Mutating a minibinder against the decarboxylase NovR

The target is the decarboxylase NovR, or possibly one domain of it: MKPHQTFEAILSLRADLALALRAAAAQGLSEGVCNHFSVAVPGQEDWFLLNPRGLHWSEVQAADIVMCNAQGEQLAGRHEVEPTAMFIHAAVHRIARKSVVLHTHMPYATALTLTAARALDTTLSQTAMRFHGRLAVDPHYNGLALDMTEGERIAHAMHGADVVFLGNHGVIVCGERVDYAYDDLYYLERACQAQVLAASTGGPLMPVDAALAARVAEQTHGERLQSELFFASLRRTIGSEPS

The site combines the target's N-terminal helix with neighbouring strands and loops. The starting design is a helical minibinder of 94 residues: EIKKAAQSVFSSSLLLELKEILSSDRRSKDQLRSIFSDMRNVVEAMAKEAEESGASKSEVKPYREIIDALDDLIDEDDEDDFVEAVERFIELFE

All structures and outcomes here are computed, not measured. Each trial mutates the template, the best binder so far, and is compared with it.

What happens with leucine in place of Val9, which grazes the target's Pro3 and His4? Predicted binding is unchanged, and the template stays. Leucine rests on Pro3 and forms a backbone hydrogen bond with His4, while the binder's Arg27 loses its salt bridge to the target's Glu241.

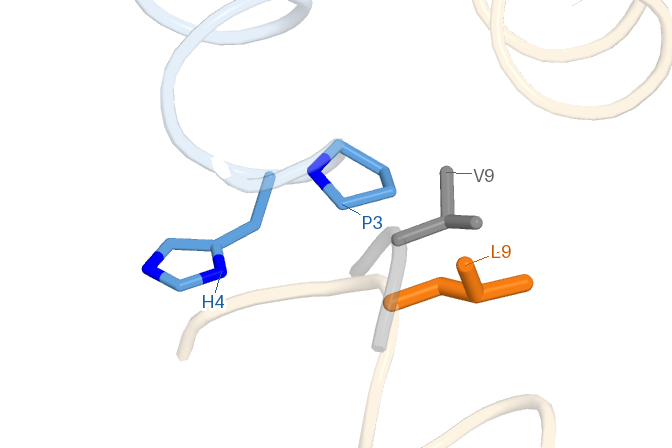
Leucine (orange) in place of Val9 (gray), with the target's Pro3 and His4 (blue). Only one of the repeated predictions is pictured each time, with dashes for its possible hydrogen bonds; a bond that most other predictions lack is treated as absent in the text.

What about threonine in place of Ser8, lysine in place of Arg33 and isoleucine in place of Val42? On the target, the serine brushes Pro3 and His4, the arginine lies near like-charged Arg78, and the valine meets Pro3 and Phe7. Predicted binding holds level, so none is kept. Thr8 bonds to His4 backbone to backbone, Lys33 makes no lasting contact, and Ile42 trades the target's Phe7 for Thr6, Ile10 and Trp47, perhaps an even exchange.

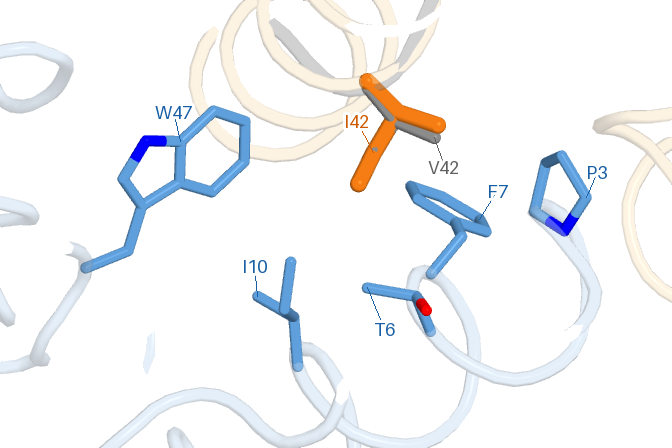
Isoleucine in place of Val42, with the target's Pro3, Phe7 and Trp47.

How does the binder fare with methionine in place of Ile35 and leucine in place of Asp38? Both original residues touch the target's Phe7, and the aspartate also meets its Ile10 and pairs with its Arg14. The predicted loss is large, with no reliable placement of the binder. Leucine cannot form that salt bridge, a plausible cause, though methionine may contribute.

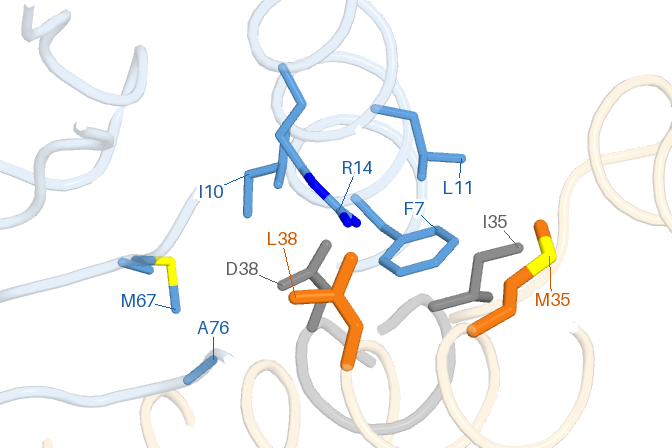
Leucine in place of Asp38 and methionine in place of Ile35, with the target's Phe7 and Arg14.

What follows from leucine in place of Val9, isoleucine in place of Asp30 and serine in place of Asp38? The valine skims the target's Pro3 and His4; the aspartates form salt bridges with its Arg78 and Arg14, respectively. This variant is far less likely to bind, by the model, and no convincing complex emerges. Leu9 was harmless alone, so suspicion falls on the aspartate mutations.

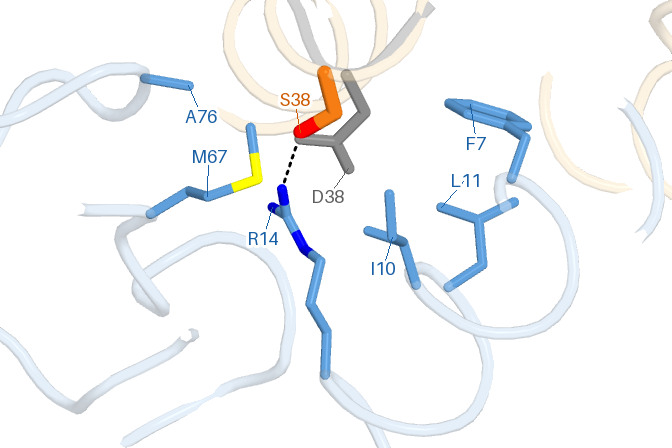
Serine in place of Asp38, with the target's Phe7, Ile10 and Arg14.

And isoleucine in place of Asp30 alone, removing the salt bridge to the target's Arg78? Predicted binding is improved, and this becomes the template. Isoleucine lies against Arg78, whose long side chain offers nonpolar surface as well as charge. This points to the removal of Asp38 as the likelier problem in the previous trial.

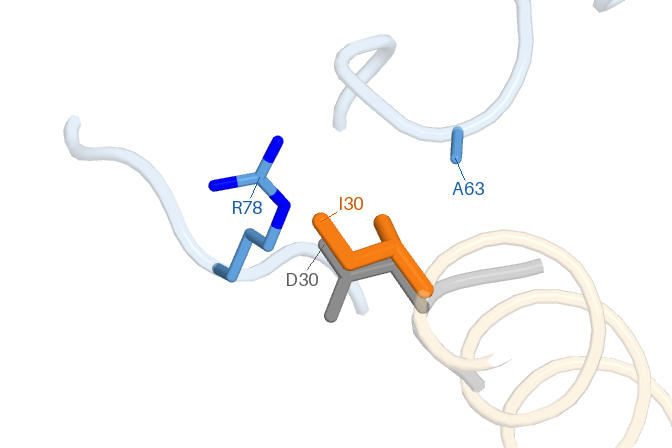
Isoleucine in place of Asp30, with the target's Ala63 and Arg78.

What comes of asparagine in place of Gln31, which has no stable target contact? The variant is expected to be a much weaker binder. Asn31 touches the target's Ala63, and the binder's Asn41 leaves the target's Met67, but these shifts hardly explain so large a drop.

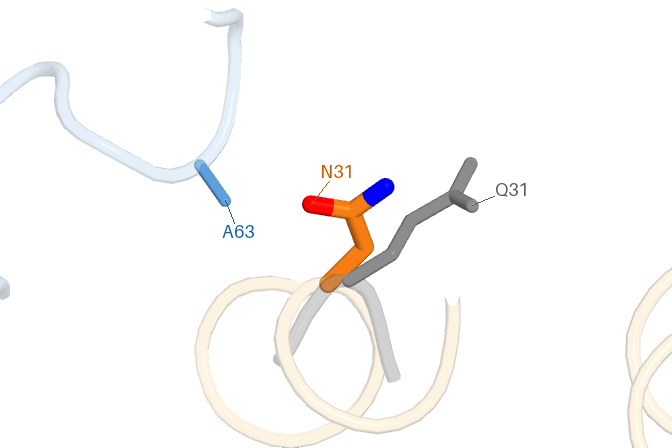
Asparagine in place of Gln31, with the target's Ala63.

How about lysine in place of Ser8, which brushes the target's Pro3 and His4, with alanine in place of Glu84, which has no regular target partner? The result is a predicted gain, and both join the template. Lys8 hydrogen-bonds to His4 through their backbones, while the binder's Ser11 releases the target's Glu8. Threonine made the same bond without a gain, so the cause remains unclear.

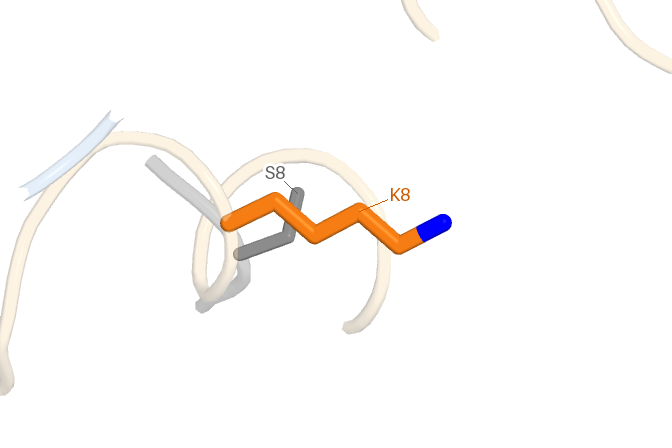
Lysine in place of the binder's Ser8.

What is the effect of threonine in place of Ile35, which rests on the target's Phe7 and Leu11, plus glutamate in place of Ser37, which grazes its Ala76? Predicted binding is reduced. Thr35 keeps both partners and Glu37 bonds to the backbone of the target's Gly77, but contacts with the target's Arg14 and Arg78 are lost. A smaller, polar threonine may cover the hydrophobic patch less well.

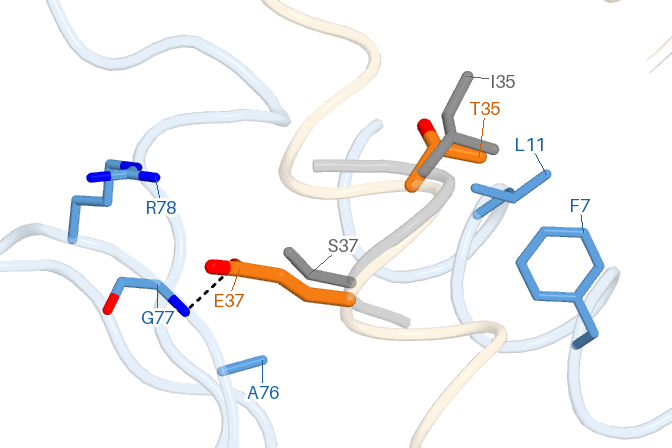
Threonine in place of Ile35 and glutamate in place of Ser37, with the target's Phe7, Leu11 and Gly77.

Where do tyrosine in place of Leu14, isoleucine in place of Arg27 and threonine in place of Val42 lead? On the target, the leucine touches Phe7, the arginine Ser243, and the valine Pro3 and Phe7. Predicted binding falls steeply, and the binder's position becomes uncertain. New hydroxyl groups around Phe7 may be costly to bury, though no mutation is isolated.

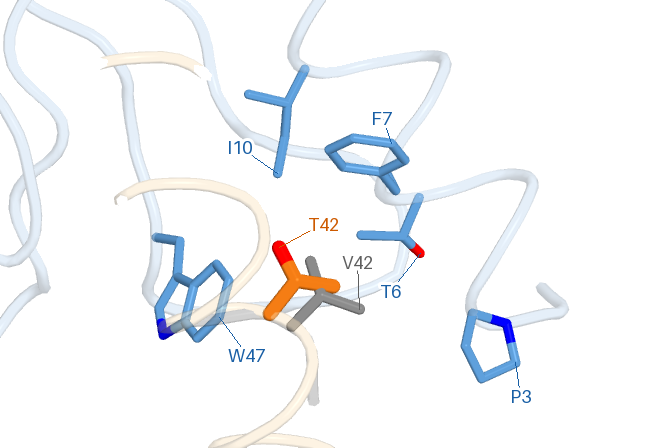
Threonine in place of Val42, overlaid on the template's pose, with the target's Pro3 and Phe7.

What of glutamate in place of Ile30, leucine in place of Gln31 and glutamine in place of Val42? The outgoing residues respectively meet the target's Arg78, graze its Ala63, and cover its Pro3 and Phe7. A large predicted loss follows, without a trustworthy bound structure. A polar side chain at 42 may suit its nonpolar neighbours poorly, but position 31 has already proved sensitive alone.

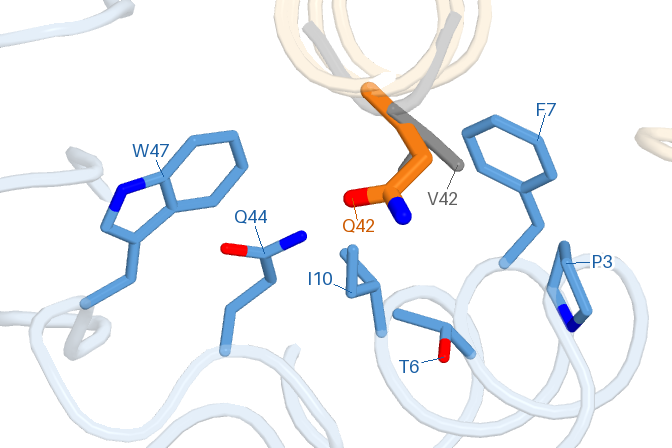
Glutamine in place of Val42, with the target's Pro3, Phe7 and Trp47.

Taken alone, what does glutamate in place of Ser37, lightly touching the target's Ala76, do? Predicted binding stays about the same, and the template stands. The hydrogen bond to the backbone of the target's Gly77 may only repay the cost of shedding water. Thr35 now looks responsible for the pair's earlier loss.

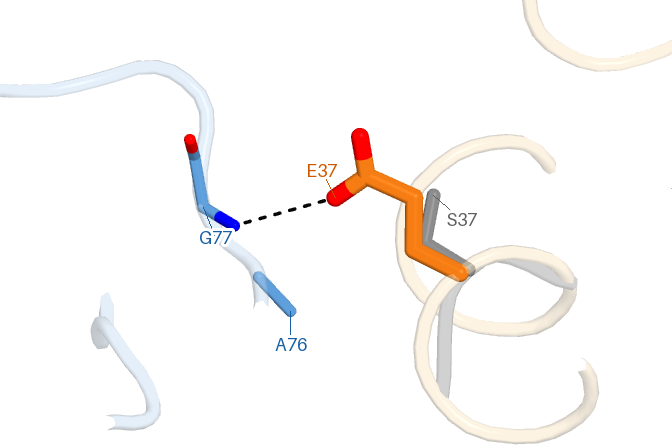
Glutamate in place of Ser37, with the target's Ala76 and Gly77.

What results from methionine in place of Phe10 and asparagine in place of Ala45, which lie against the target's Phe7 and Trp47, respectively? Binding becomes much less likely, by the model. Met10 only skims the target's His4, while Asn45 keeps Trp47 and hydrogen-bonds to the target's Gln44. The binder's Arg27 and Ile30 lose their contacts, suggesting that their helix, which also carries position 45, shifts.

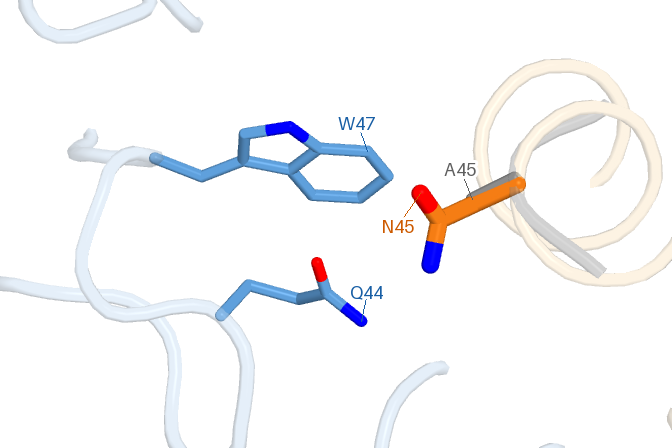
Asparagine in place of Ala45, with the target's Gln44 and Trp47.

How do leucine in place of Val9, proline in place of Arg27 and alanine in place of Asn41 fare? On the target, the valine brushes Pro3, His4 and Phe7, the arginine meets Ser243, and the asparagine touches Trp47, Met67 and Leu75, bonding to Leu75's backbone. Predicted binding is essentially unchanged, and none is kept. Leu9 brushes the same residues, Pro27 loses contact and Ala41 retains only Trp47. New hydrogen bonds from the binder's Ser11 and Ser13 to the target's Glu8 may compensate.

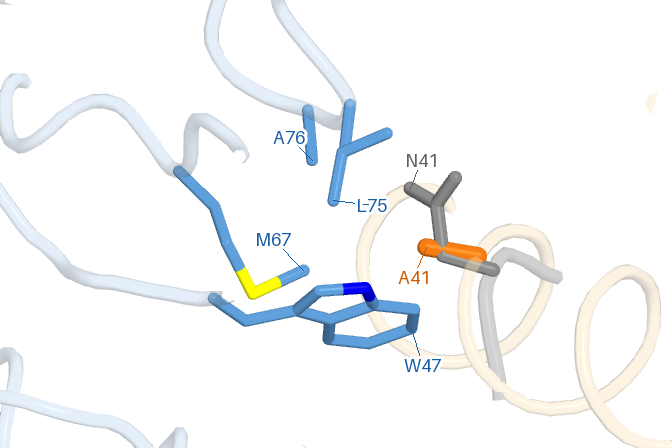
Alanine in place of Asn41, with the target's Trp47, Met67 and Leu75.

What happens with valine in place of Phe10, glutamate in place of Ser37 and isoleucine in place of Asp71? The phenylalanine meets the target's Phe7, the serine grazes its Ala76, and the aspartate has no consistent contact. This design is expected to be a stronger binder and becomes the template. Val10 touches the target only lightly, and Glu37 engages its Ala76 and Gly77. The binder's Ser11 and Leu14 reach the target's Glu8 and Leu11, respectively. The smaller valine may let its neighbours settle, but no single mutation can be credited.

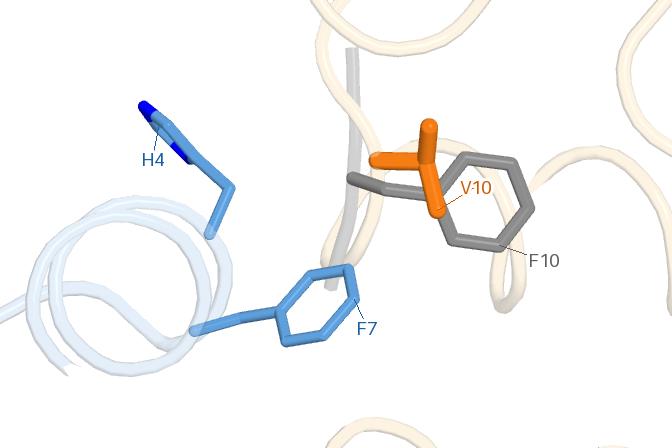
Valine in place of Phe10, with the target's His4 and Phe7.

What about phenylalanine in place of Asn41, tyrosine in place of Val42 and isoleucine in place of Met46? On the target, the asparagine contacts Trp47, Met67 and Leu75, the valine Pro3 and Phe7, and the methionine Pro3. Predicted binding is greatly reduced. Tyr42 gains a bond to Pro3's backbone, but Phe41 loses Met67 and the Leu75 hydrogen bond, Ile46 scarcely reaches Pro3, and the binder's Glu37 disengages. The bulky rings may wedge the helix away.

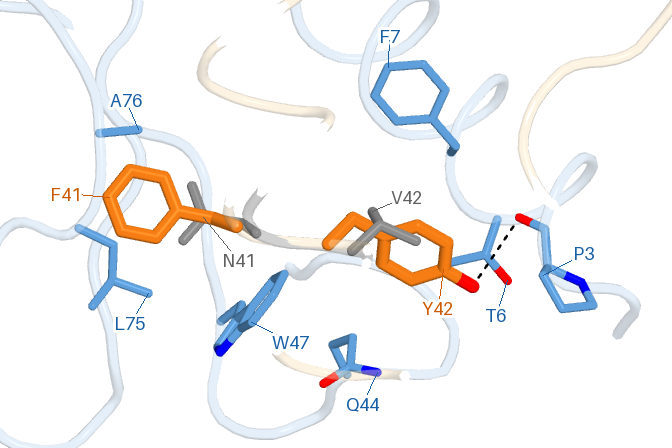
Tyrosine in place of Val42 and phenylalanine in place of Asn41, with the target's Pro3, Trp47 and Leu75.

The best design carries Lys8, Val10, Ile30, Glu37, Ile71 and Ala84. Its interface is modelled with confidence, and it is expected to be a far stronger binder than the starting design: EIKKAAQKVVSSSLLLELKEILSSDRRSKIQLRSIFEDMRNVVEAMAKEAEESGASKSEVKPYREIIDALIDLIDEDDEDDFVAAVERFIELFE

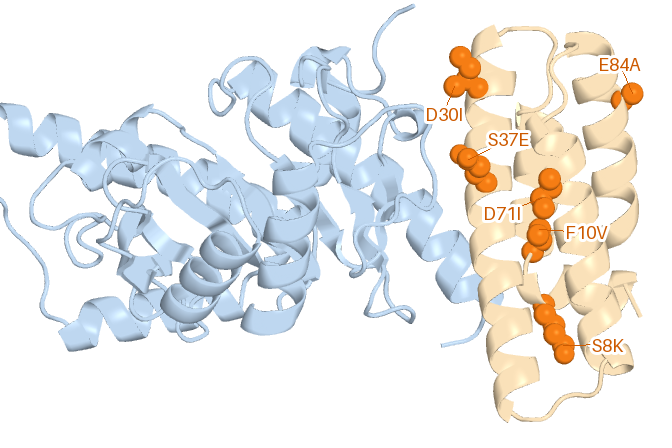
The final complex, with the target pale blue, the binder pale orange and the mutated side chains as orange spheres.

The predictions favor nonpolar side chains at binder positions 14, 35, 39 and 42, gathered around the target's Phe7, with a small alanine at 45 against its Trp47. They treat the target's arginines differently: Arg14 appears to want the charge of the binder's Asp38, alongside a hydrogen bond from Ser34, whereas Arg78 is better served by isoleucine than aspartate at 30. The binder's Glu37 and Asn41 bond to a target loop's backbone, though neither seems essential. The predictions argue against shortening Gln31 to asparagine. Less certainly, since these mutations came in groups, they disfavor removing Asp38, polar residues at 35, 42 or 45, and aromatic rings at 41 and 42 together.